# Editing an antibody against a gluconokinase

A helical tyrosine marks this site on the gluconokinase of Parascaris univalens, with a strand histidine and a loop asparagine elsewhere in the patch. The binder is an antibody Fv. All structures and outcomes here are model predictions, untested by experiment.

Target sequence: ISCLCFNFAAAEMTVKCIFVMGVSGCGKTTIGKCLADKFVAHFEDADDYHSEANRAKMSRGIALNDEDRYPWLQEVANLGKYSNGRIVIACSALKKNYRQILSAPLDDNYIFVYLNVERTRQVMNNSEFMSRIKRKAS

Starting design: VH: EVQLVESGGGLVQPGGSLRLSCAASGFTISDYSMSWVRQAPGKGLEWVATISDSGDEIYYLDSVKGRFTISRDSSKNTLYLQMNSLRAEDTAVYYCAPENPFTFAYWGQGTLVTVSS VL: DIQMTQSPSSLSASVGDRVTITCKASQNIKMFLAWYQQKPGKAPKTLIYLSRKLHTGVPSRFSGSGSGTDFTLTISSLQPEDFATYFCLQLYSKLLTFGQGTKVEIK

The two are predicted to dock like this:
Amino acid sequence: ISCLCFNFAAAEMTVKCIFVMGVSGCGKTTIGKCLADKFVAHFEDADDYHSEANRAKMSRGIALNDEDRYPWLQEVANLGKYSNGRIVIACSALKKNYRQILSAPLDDNYIFVYLNVERTRQVMNNSEFMSRIKRKAS
Amino acid sequence: EVQLVESGGGLVQPGGSLRLSCAASGFTISDYSMSWVRQAPGKGLEWVATISDSGDEIYYLDSVKGRFTISRDSSKNTLYLQMNSLRAEDTAVYYCAPENPFTFAYWGQGTLVTVSS
Amino acid sequence: DIQMTQSPSSLSASVGDRVTITCKASQNIKMFLAWYQQKPGKAPKTLIYLSRKLHTGVPSRFSGSGSGTDFTLTISSLQPEDFATYFCLQLYSKLLTFGQGTKVEIK
Repeated sequence: ISCLCFNFAAAEMTVKCIFVMGVSGCGKTTIGKCLADKFVAHFEDADDYHSEANRAKMSRGIALNDEDRYPWLQEVANLGKYSNGRIVIACSALKKNYRQILSAPLDDNYIFVYLNVERTRQVMNNSEFMSRIKRKAS
Repeated sequence: EVQLVESGGGLVQPGGSLRLSCAASGFTISDYSMSWVRQAPGKGLEWVATISDSGDEIYYLDSVKGRFTISRDSSKNTLYLQMNSLRAEDTAVYYCAPENPFTFAYWGQGTLVTVSS
Repeated sequence: DIQMTQSPSSLSASVGDRVTITCKASQNIKMFLAWYQQKPGKAPKTLIYLSRKLHTGVPSRFSGSGSGTDFTLTISSLQPEDFATYFCLQLYSKLLTFGQGTKVEIK
């Protein structure tokens, strides 16, 4: 997967935090690392910040609920809040209220980059993919 | 490939001034928060000042506030520390370092400032 | 200001020993702590960031743990090149503070 086709407006190039969002297996980590390299930003994968309890549930095939996710989302939001530089965070939390938790400490200094399998495949097969990616401020 | 070269240290009398420089190569200093950290002979590390990547946020150690000014020149890829009204307790090796962004990933070799009568 | 207190101030150990150094913050700093190693006459070297993440190129015998106020750096089997002074740093506040250092000496 290549991030060579990503095009951002000049204002988007100055945001502190870029969240790369999508379902499991959509290439979030690969695209996130490419974006971090391109923007000279630090990369983190939100999955690294799950509690031991959450990891145990997931290893047993038990789906996480909102109560399981809220402490995790707070840890991930703290990465954006306390970073002393630009940061790219790959995260699979797609619900609107989850995005609100992540962005709340950042005011307007963030963007969300949403990936899906079709757009990720286009990046792999076509250099113009990035012009078609939806980007949203929460 | 990343290099940070501090210079401008030396012997100065109390009340004097010095300007430290940190020439960076292998990266662009305006992409990072940049800090000065000092170490008195035989003592621990002490953070002195930080200038943010945007240049809009500047922070100082309380004991140097009003006497030291951190700045940078992006065209020369160089960080500066202007030190005025120097005191004996400012005697130290001064390091520059970029924040990335949860640590100081790279450090220069430092430049010695000695403030003595 | 956030005070960072390291324990012990110094220790003596032999090659192969397990070494534990602690750092205590005067307030909750979440995970925003880094560890550094410094040898005499040299600049510090980064070991750990975000309390537990190993910096690139650092040997796996180094590990970090803790969150909130209590943090630990562990060297699982001390090597000759590990005799040095170790510092913690909090980066939670914009006003950064180091611990006073822990000197690890050969026994």

Numbering runs sequentially along each chain, and binder residues are called heavy or light. At the start, heavy CDR-H3 lies over target H42 and L79 and reaches the loop holding target N84. Light CDR-L1 and CDR-L3 meet the helix carrying target Y82, while light CDR-L2 faces target E44 and D48. Each trial edits the best design so far, called the parent, and is compared with it.

## Trial 1

Light K30 rests against target N78 and Y82, light Y49 in the framework against target H42, and light Y92 both packs and hydrogen-bonds with target Y82. Is the predicted effect of light K30P, Y49K and Y92I on affinity enhancing, neutral or detrimental?

Strongly detrimental, so the parent stays. The variant cannot be placed reliably on the target. Proline may distort CDR-L1, and lysine removes a ring beside target H42, but neither edit is isolated.

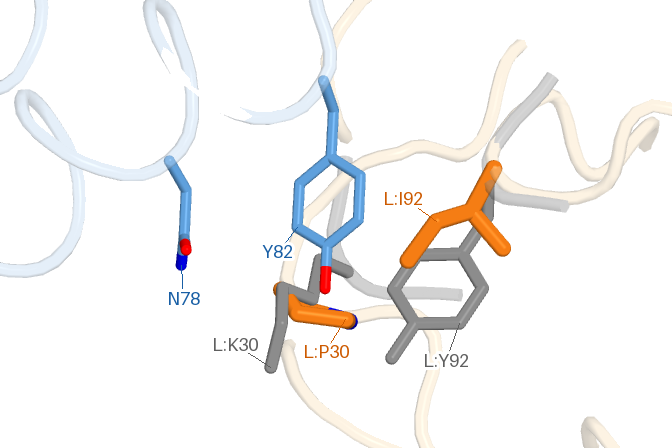
Light K30P and Y92I near target N78 and Y82, with old side chains gray, new ones orange and target residues blue. Only one of the repeated predictions is pictured each time, with dashes for its possible hydrogen bonds; some don't hold up in repeat predictions, and the text doesn't count them.

## Trial 2

Heavy N100 in CDR-H3 only grazes target H42, while light K30 lies on target N78 and Y82. For binding, is heavy N100D with light K30D a predicted upgrade or downgrade?

A large downgrade, and both edits are dropped. No dependable binding arrangement emerges. Both add negative charge near a site containing target E44, D48 and E75, so repulsion is a plausible cause.

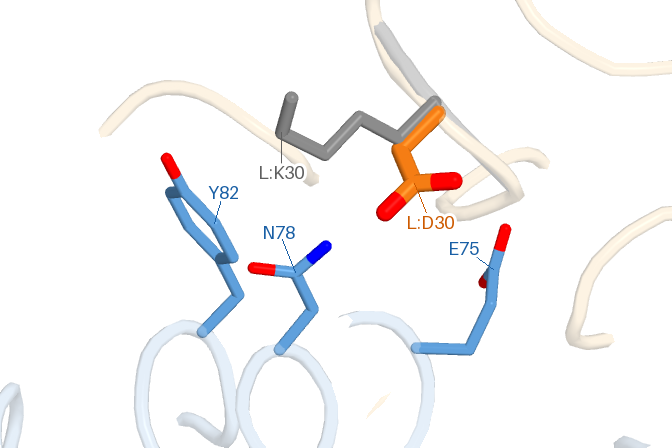
Light K30D, overlaid on the parent's pose, beside target E75, N78 and Y82.

## Trial 3

Heavy N100S and light K30H change the same positions, and light Y92I replaces the tyrosine hydrogen-bonded to target Y82. Is the combination predicted to favour or disfavour binding?

It favours binding and becomes the parent. Light I92 still packs against target Y82, light H30 brushes target E75, N78 and Y82, and heavy S100 has no lasting contact. Heavy P101 and light K94 both lose hold of target N84. These contacts do not explain the gain, though they suggest that nonpolar packing is enough at light 92.

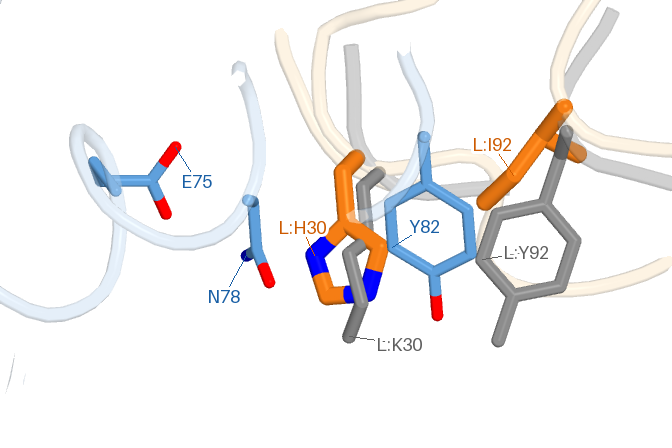
Light K30H and Y92I with target E75, N78 and Y82.

## Trial 4

Heavy Y32 touches target V40. Heavy F102 sits among target H42, L79, S83 and I87, and light F32 covers target N78, L79 and Y82. Are heavy Y32F, heavy F102M and light F32Q together harmful or helpful?

Very harmful, by the prediction, and none is kept. The modelled complex becomes uncertain. Flexible methionine and polar glutamine probably replace the flat rings around target L79 poorly.

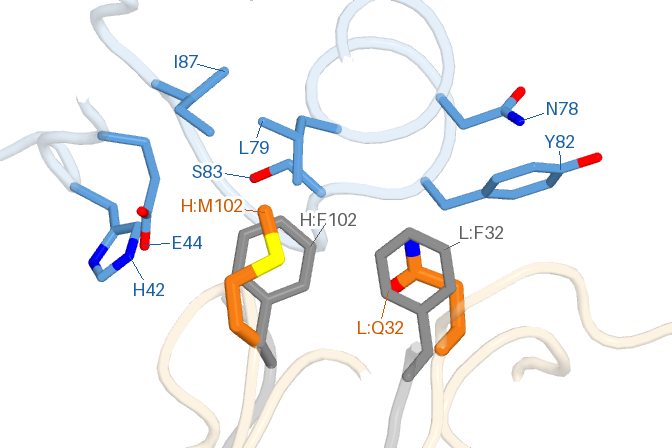
Heavy F102M and light F32Q around target H42, N78, L79, Y82, S83 and I87.

## Trial 5

Heavy S33 makes marginal contact with target N84, and light M31 leans on target Y49 and L79. What affinity change is expected from heavy S33T with light M31F?

None to speak of, so the parent stands. Heavy T33 hydrogen-bonds to the backbone of target N84, and light K94 regains its bond to that residue. Light F31 keeps methionine's partners and adds target E75. The extra hydrogen bonds may merely replace bonds to water.

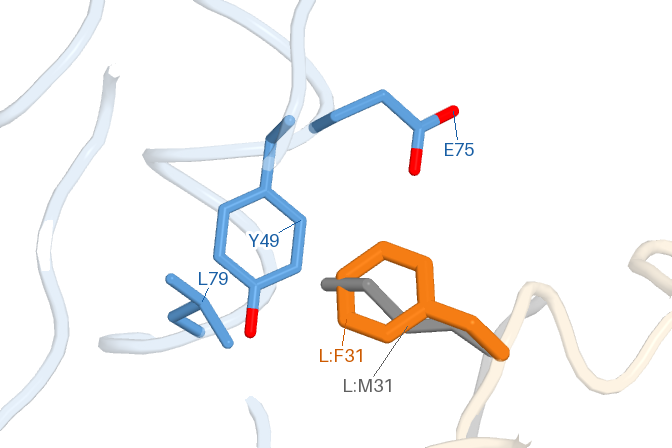
Light M31F against target Y49, E75 and L79.

## Trial 6

Heavy P101 nestles against target H42, S83 and G85, while light F32 covers target N78, L79 and Y82. How do heavy P101N and light F32T together classify in predicted affinity: enhancing, neutral or detrimental?

Severely detrimental, and neither goes forward. No trustworthy fit is found. Both edits trade a nonpolar ring for a polar group, and losing proline may also loosen CDR-H3.

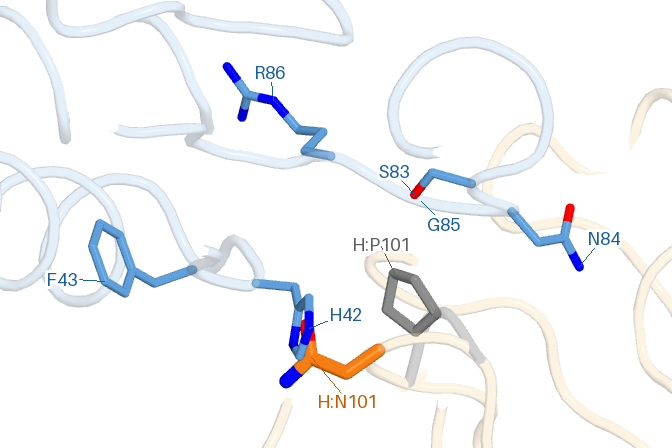
Heavy P101N, overlaid on the parent's pose, near target H42, S83, N84 and G85.

## Trial 7

Heavy S33 skims target N84, and light L50 in CDR-L2 meets target L79. Is heavy S33N with light L50F an upgrade or a downgrade for predicted binding?

A steep downgrade, leaving the parent in place. The variant has no reliable placement. Both side chains grow, so crowding is possible, perhaps where phenylalanine interrupts the leucine-to-leucine contact.

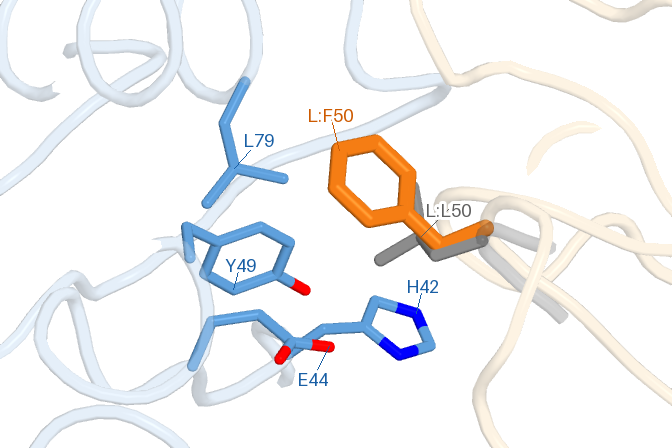
Light L50F among target H42, E44, Y49 and L79.

## Trial 8

Heavy D31 in CDR-H1 contacts target V40, and light Y49 contacts target H42. Should heavy D31I with light Y49F favour or disfavour binding?

It is predicted to do neither, and the parent is retained. Both new residues keep the old partners, although heavy Y32 slips off target V40. The hydroxyl of light Y49 looks dispensable when the ring remains.

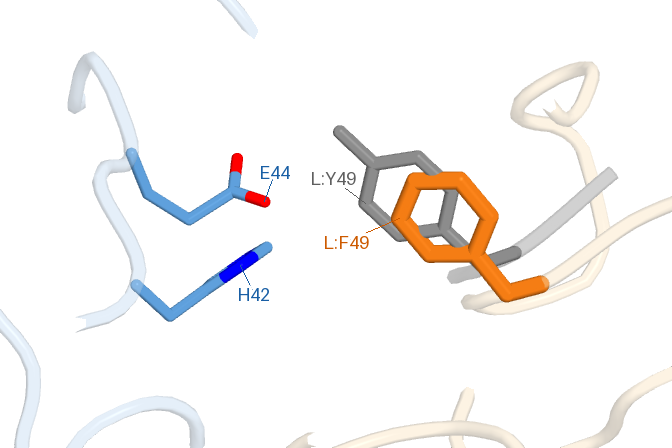
Light Y49F beside target H42 and E44.

## Trial 9

Light H30 brushes target E75, N78 and Y82, and light I92 packs against target Y82. Is the pair light H30D and I92V harmful or helpful?

Very harmful in the model, so it is discarded. The docking is unreliable, as it was with aspartate at light 30 in trial 2. Repulsion from target E75 would fit both results, though the shorter valine may also cover target Y82 less well.

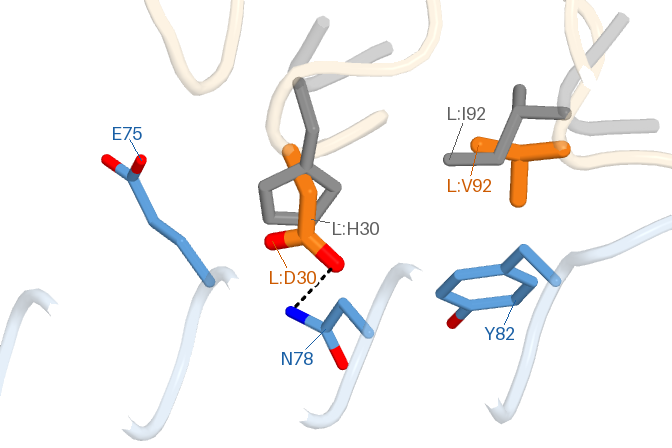
Light H30D and I92V near target E75, N78 and Y82.

## Trial 10

Heavy D31 lies against target V40, and heavy E99 in CDR-H3 hydrogen-bonds to target N84. What is the expected affinity change for heavy D31V with E99Q?

An increase, making this the new parent. Heavy V31 gives target V40 a nonpolar partner, heavy Q99 packs against target N84, and heavy P101 gains a backbone-to-backbone hydrogen bond with that asparagine. Shedding negative charge may ease burial of this region. Since removing heavy D31 brought no net gain in trial 8, E99Q may matter, but it is never tried alone.

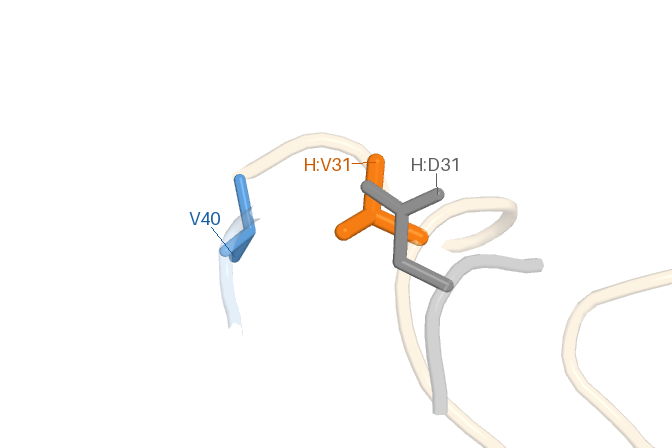
Heavy D31V next to target V40.

## Trial 11

Heavy P101 now touches target H42, S83, N84 and G85, including that backbone bond. Light Y49 meets target H42, and light L50 meets target L79. Are heavy P101G, light Y49R and light L50H jointly enhancing, neutral or detrimental to predicted affinity?

Sharply detrimental, and the parent holds. Light R49 forms a salt bridge with target E44, and light H50 hydrogen-bonds to target Y49 while packing against it and target L79. However, heavy G101 only grazes target H42, and light M31 leaves target L79. The new polar links apparently cannot repay the lost packing and loop rigidity.

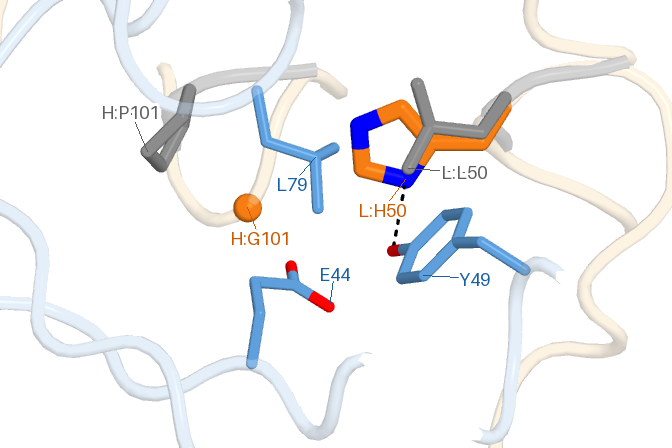
Heavy P101G and light L50H with target E44, Y49 and L79, the parent overlaid on the variant's pose.

## Trial 12

Heavy V31 rests on target V40, and light Y49 on target H42. For modelled binding, is heavy V31I with light Y49S an upgrade or a downgrade?

A downgrade, so neither edit is kept. Heavy I31 still meets target V40, but light S49 makes no stable contact. Heavy F102 also loses target H42, and heavy P101 loses target G85. Other contacts shift, including a new hydrogen bond from heavy D53 to the backbone of target R86. Heavy I31 was tolerated in trial 8, so the missing ring at light 49 is the likelier cause.

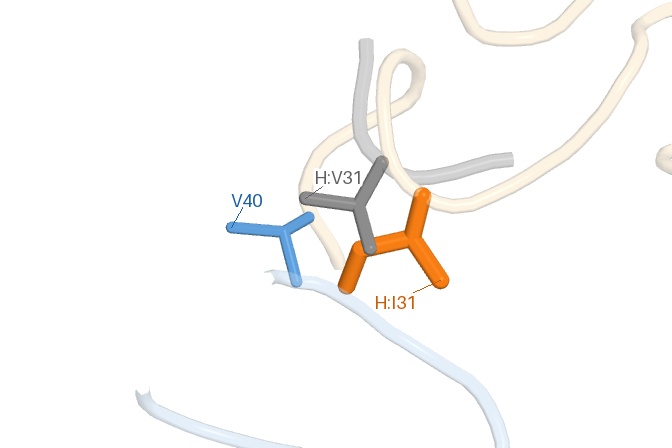
Heavy V31I at target V40, the parent overlaid on the variant's pose.

## Trial 13

Heavy S100 only skims target N84, as light L91 does target Y82. Does the model see heavy S100N with light L91I as favouring or disfavouring binding?

It sees neither, and the parent continues. Neither new side chain holds a target contact, suggesting that both positions are peripheral. Heavy P101 loses its contact with target G85 and its backbone bond to target N84, so that bond is unlikely to explain trial 10 alone.

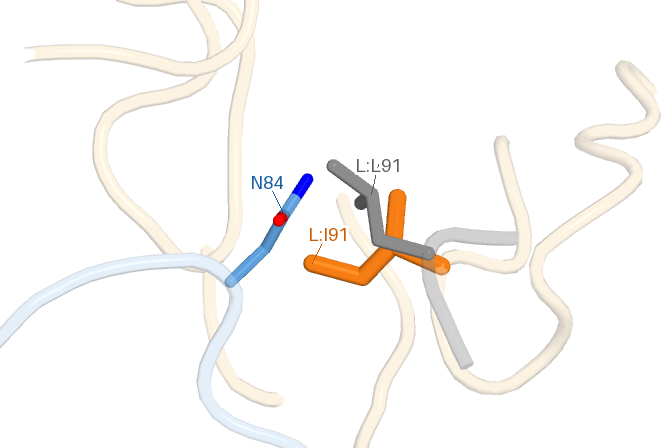
Light L91I, shown with target N84.

## Trial 14

Heavy P101 fits against target H42 and the S83 to G85 loop, and light I92 against target Y82. Is heavy P101L with light I92Y harmful or helpful?

Very harmful, according to the prediction, and both are dropped. No credible complex results. The starting design accommodated tyrosine at light 92, so suspicion falls on heavy L101, which is nonpolar but lacks proline's compact shape and backbone constraint.

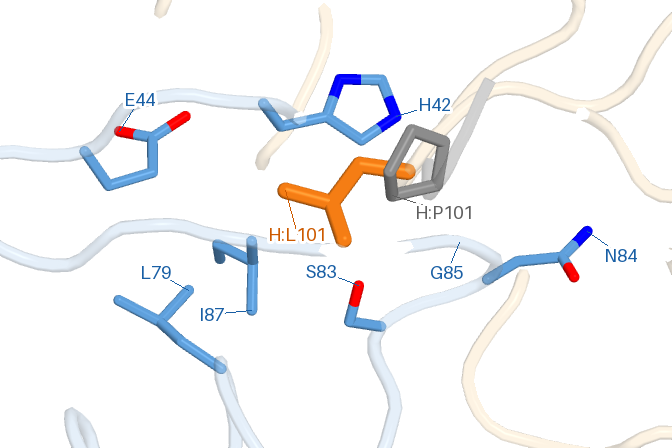
Heavy P101L near target H42, S83, N84 and G85.

## Trial 15

Heavy I29 in CDR-H1 has no regular target contact, while light Y49 lies against target H42. What affinity change is expected for heavy I29F with light Y49F?

An increase, and the variant becomes the parent. Light F49 keeps its ring on target H42, and heavy F29 stays clear of the target, so the contacts leave the gain unexplained. Light Y49F was part of a neutral pair in trial 8, which hints that heavy F29 may help by supporting its loop from within.

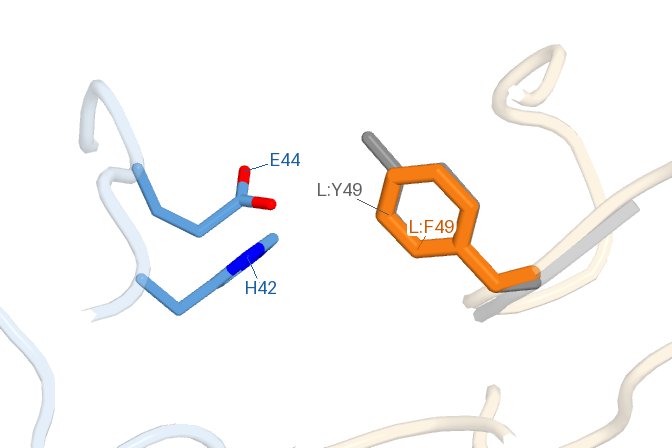
Light Y49F alongside target H42 and E44.

## Trial 16

Heavy F102 contacts target H42, L79, S83 and I87. Light M31 contacts target Y49 and L79, and light F32 contacts target N78, L79 and Y82. Is the computed effect of heavy F102W, light M31W and light F32S on affinity enhancing, neutral or detrimental?

Strongly detrimental, so the parent remains. The binder's position becomes uncertain. The tryptophans may crowd the area around target L79, while serine leaves the helix uncovered.

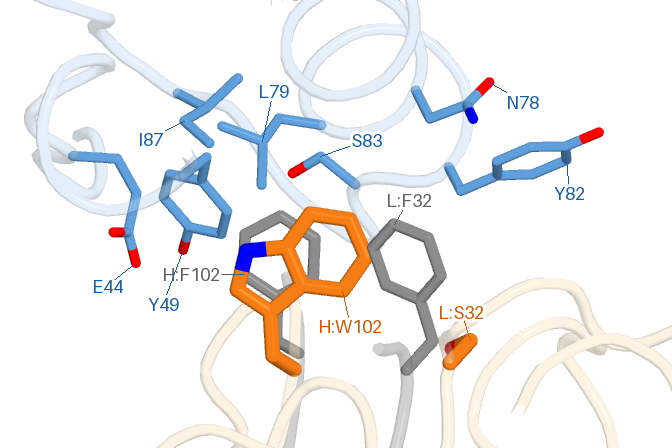
Heavy F102W and light F32S around target N78, L79, Y82, S83 and I87.

## Trial 17

Heavy F102 and light F32 share target L79, the former also reaching target H42, S83 and I87 and the latter target N78 and Y82. Is heavy F102I with light F32W a predicted upgrade or downgrade?

A large downgrade, and it is set aside. Again no dependable fit appears. Both new residues are hydrophobic, so shape probably matters here as well as oiliness.

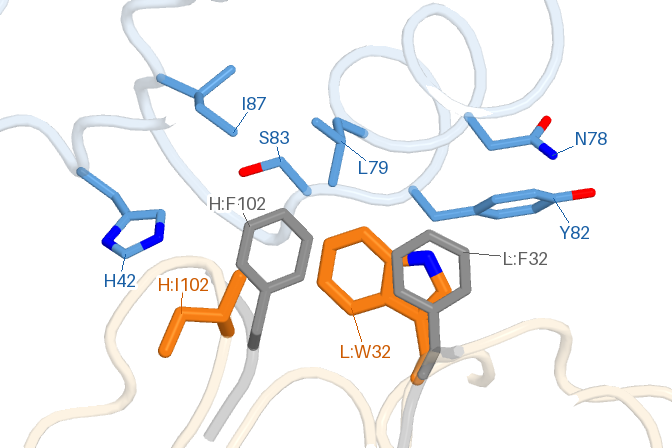
Light F32W and heavy F102I with target H42, N78, L79, Y82, S83 and I87.

## What this target wants

The best design comes from trial 15 and is predicted to bind far better than the start, with a confidently modelled interface. It carries heavy I29F, D31V, E99Q and N100S, and light K30H, Y49F and Y92I.

Final design: VH: EVQLVESGGGLVQPGGSLRLSCAASGFTFSVYSMSWVRQAPGKGLEWVATISDSGDEIYYLDSVKGRFTISRDSSKNTLYLQMNSLRAEDTAVYYCAPQSPFTFAYWGQGTLVTVSS VL: DIQMTQSPSSLSASVGDRVTITCKASQNIHMFLAWYQQKPGKAPKTLIFLSRKLHTGVPSRFSGSGSGTDFTLTISSLQPEDFATYFCLQLISKLLTFGQGTKVEIK

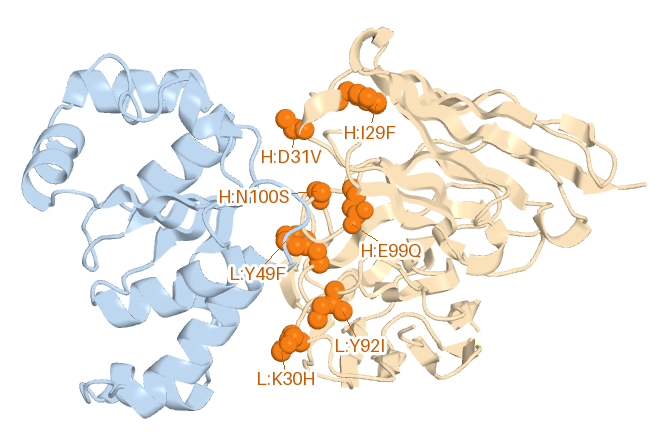
The whole final complex, with the target pale blue, the binder pale orange and side chains that differ from the start as orange spheres.

The predictions favour a closely fitted nonpolar core around target H42, L79 and Y82. That means phenylalanine at heavy 102 and light 32, proline at heavy 101 and leucine at light 50. Every variant changing one of these fares far worse, although each also carries other edits. Target H42 appears to prefer an aromatic ring at light 49, isoleucine suffices at light 92 against target Y82, and light 31 accepts methionine or phenylalanine.

At the edges, the predictions favour valine at heavy 31 against target V40, and neutral polar partners for target N84, with heavy S33 and Q99 both hydrogen-bonding to it in the final model. Light K53 forms salt bridges with target E44 and D48, and light R52 bonds to the backbone of target D48, though neither is varied.

The predictions argue against aspartate at light 30 near target E75, against resizing the core side chains, and against giving up core packing for extra polar contacts.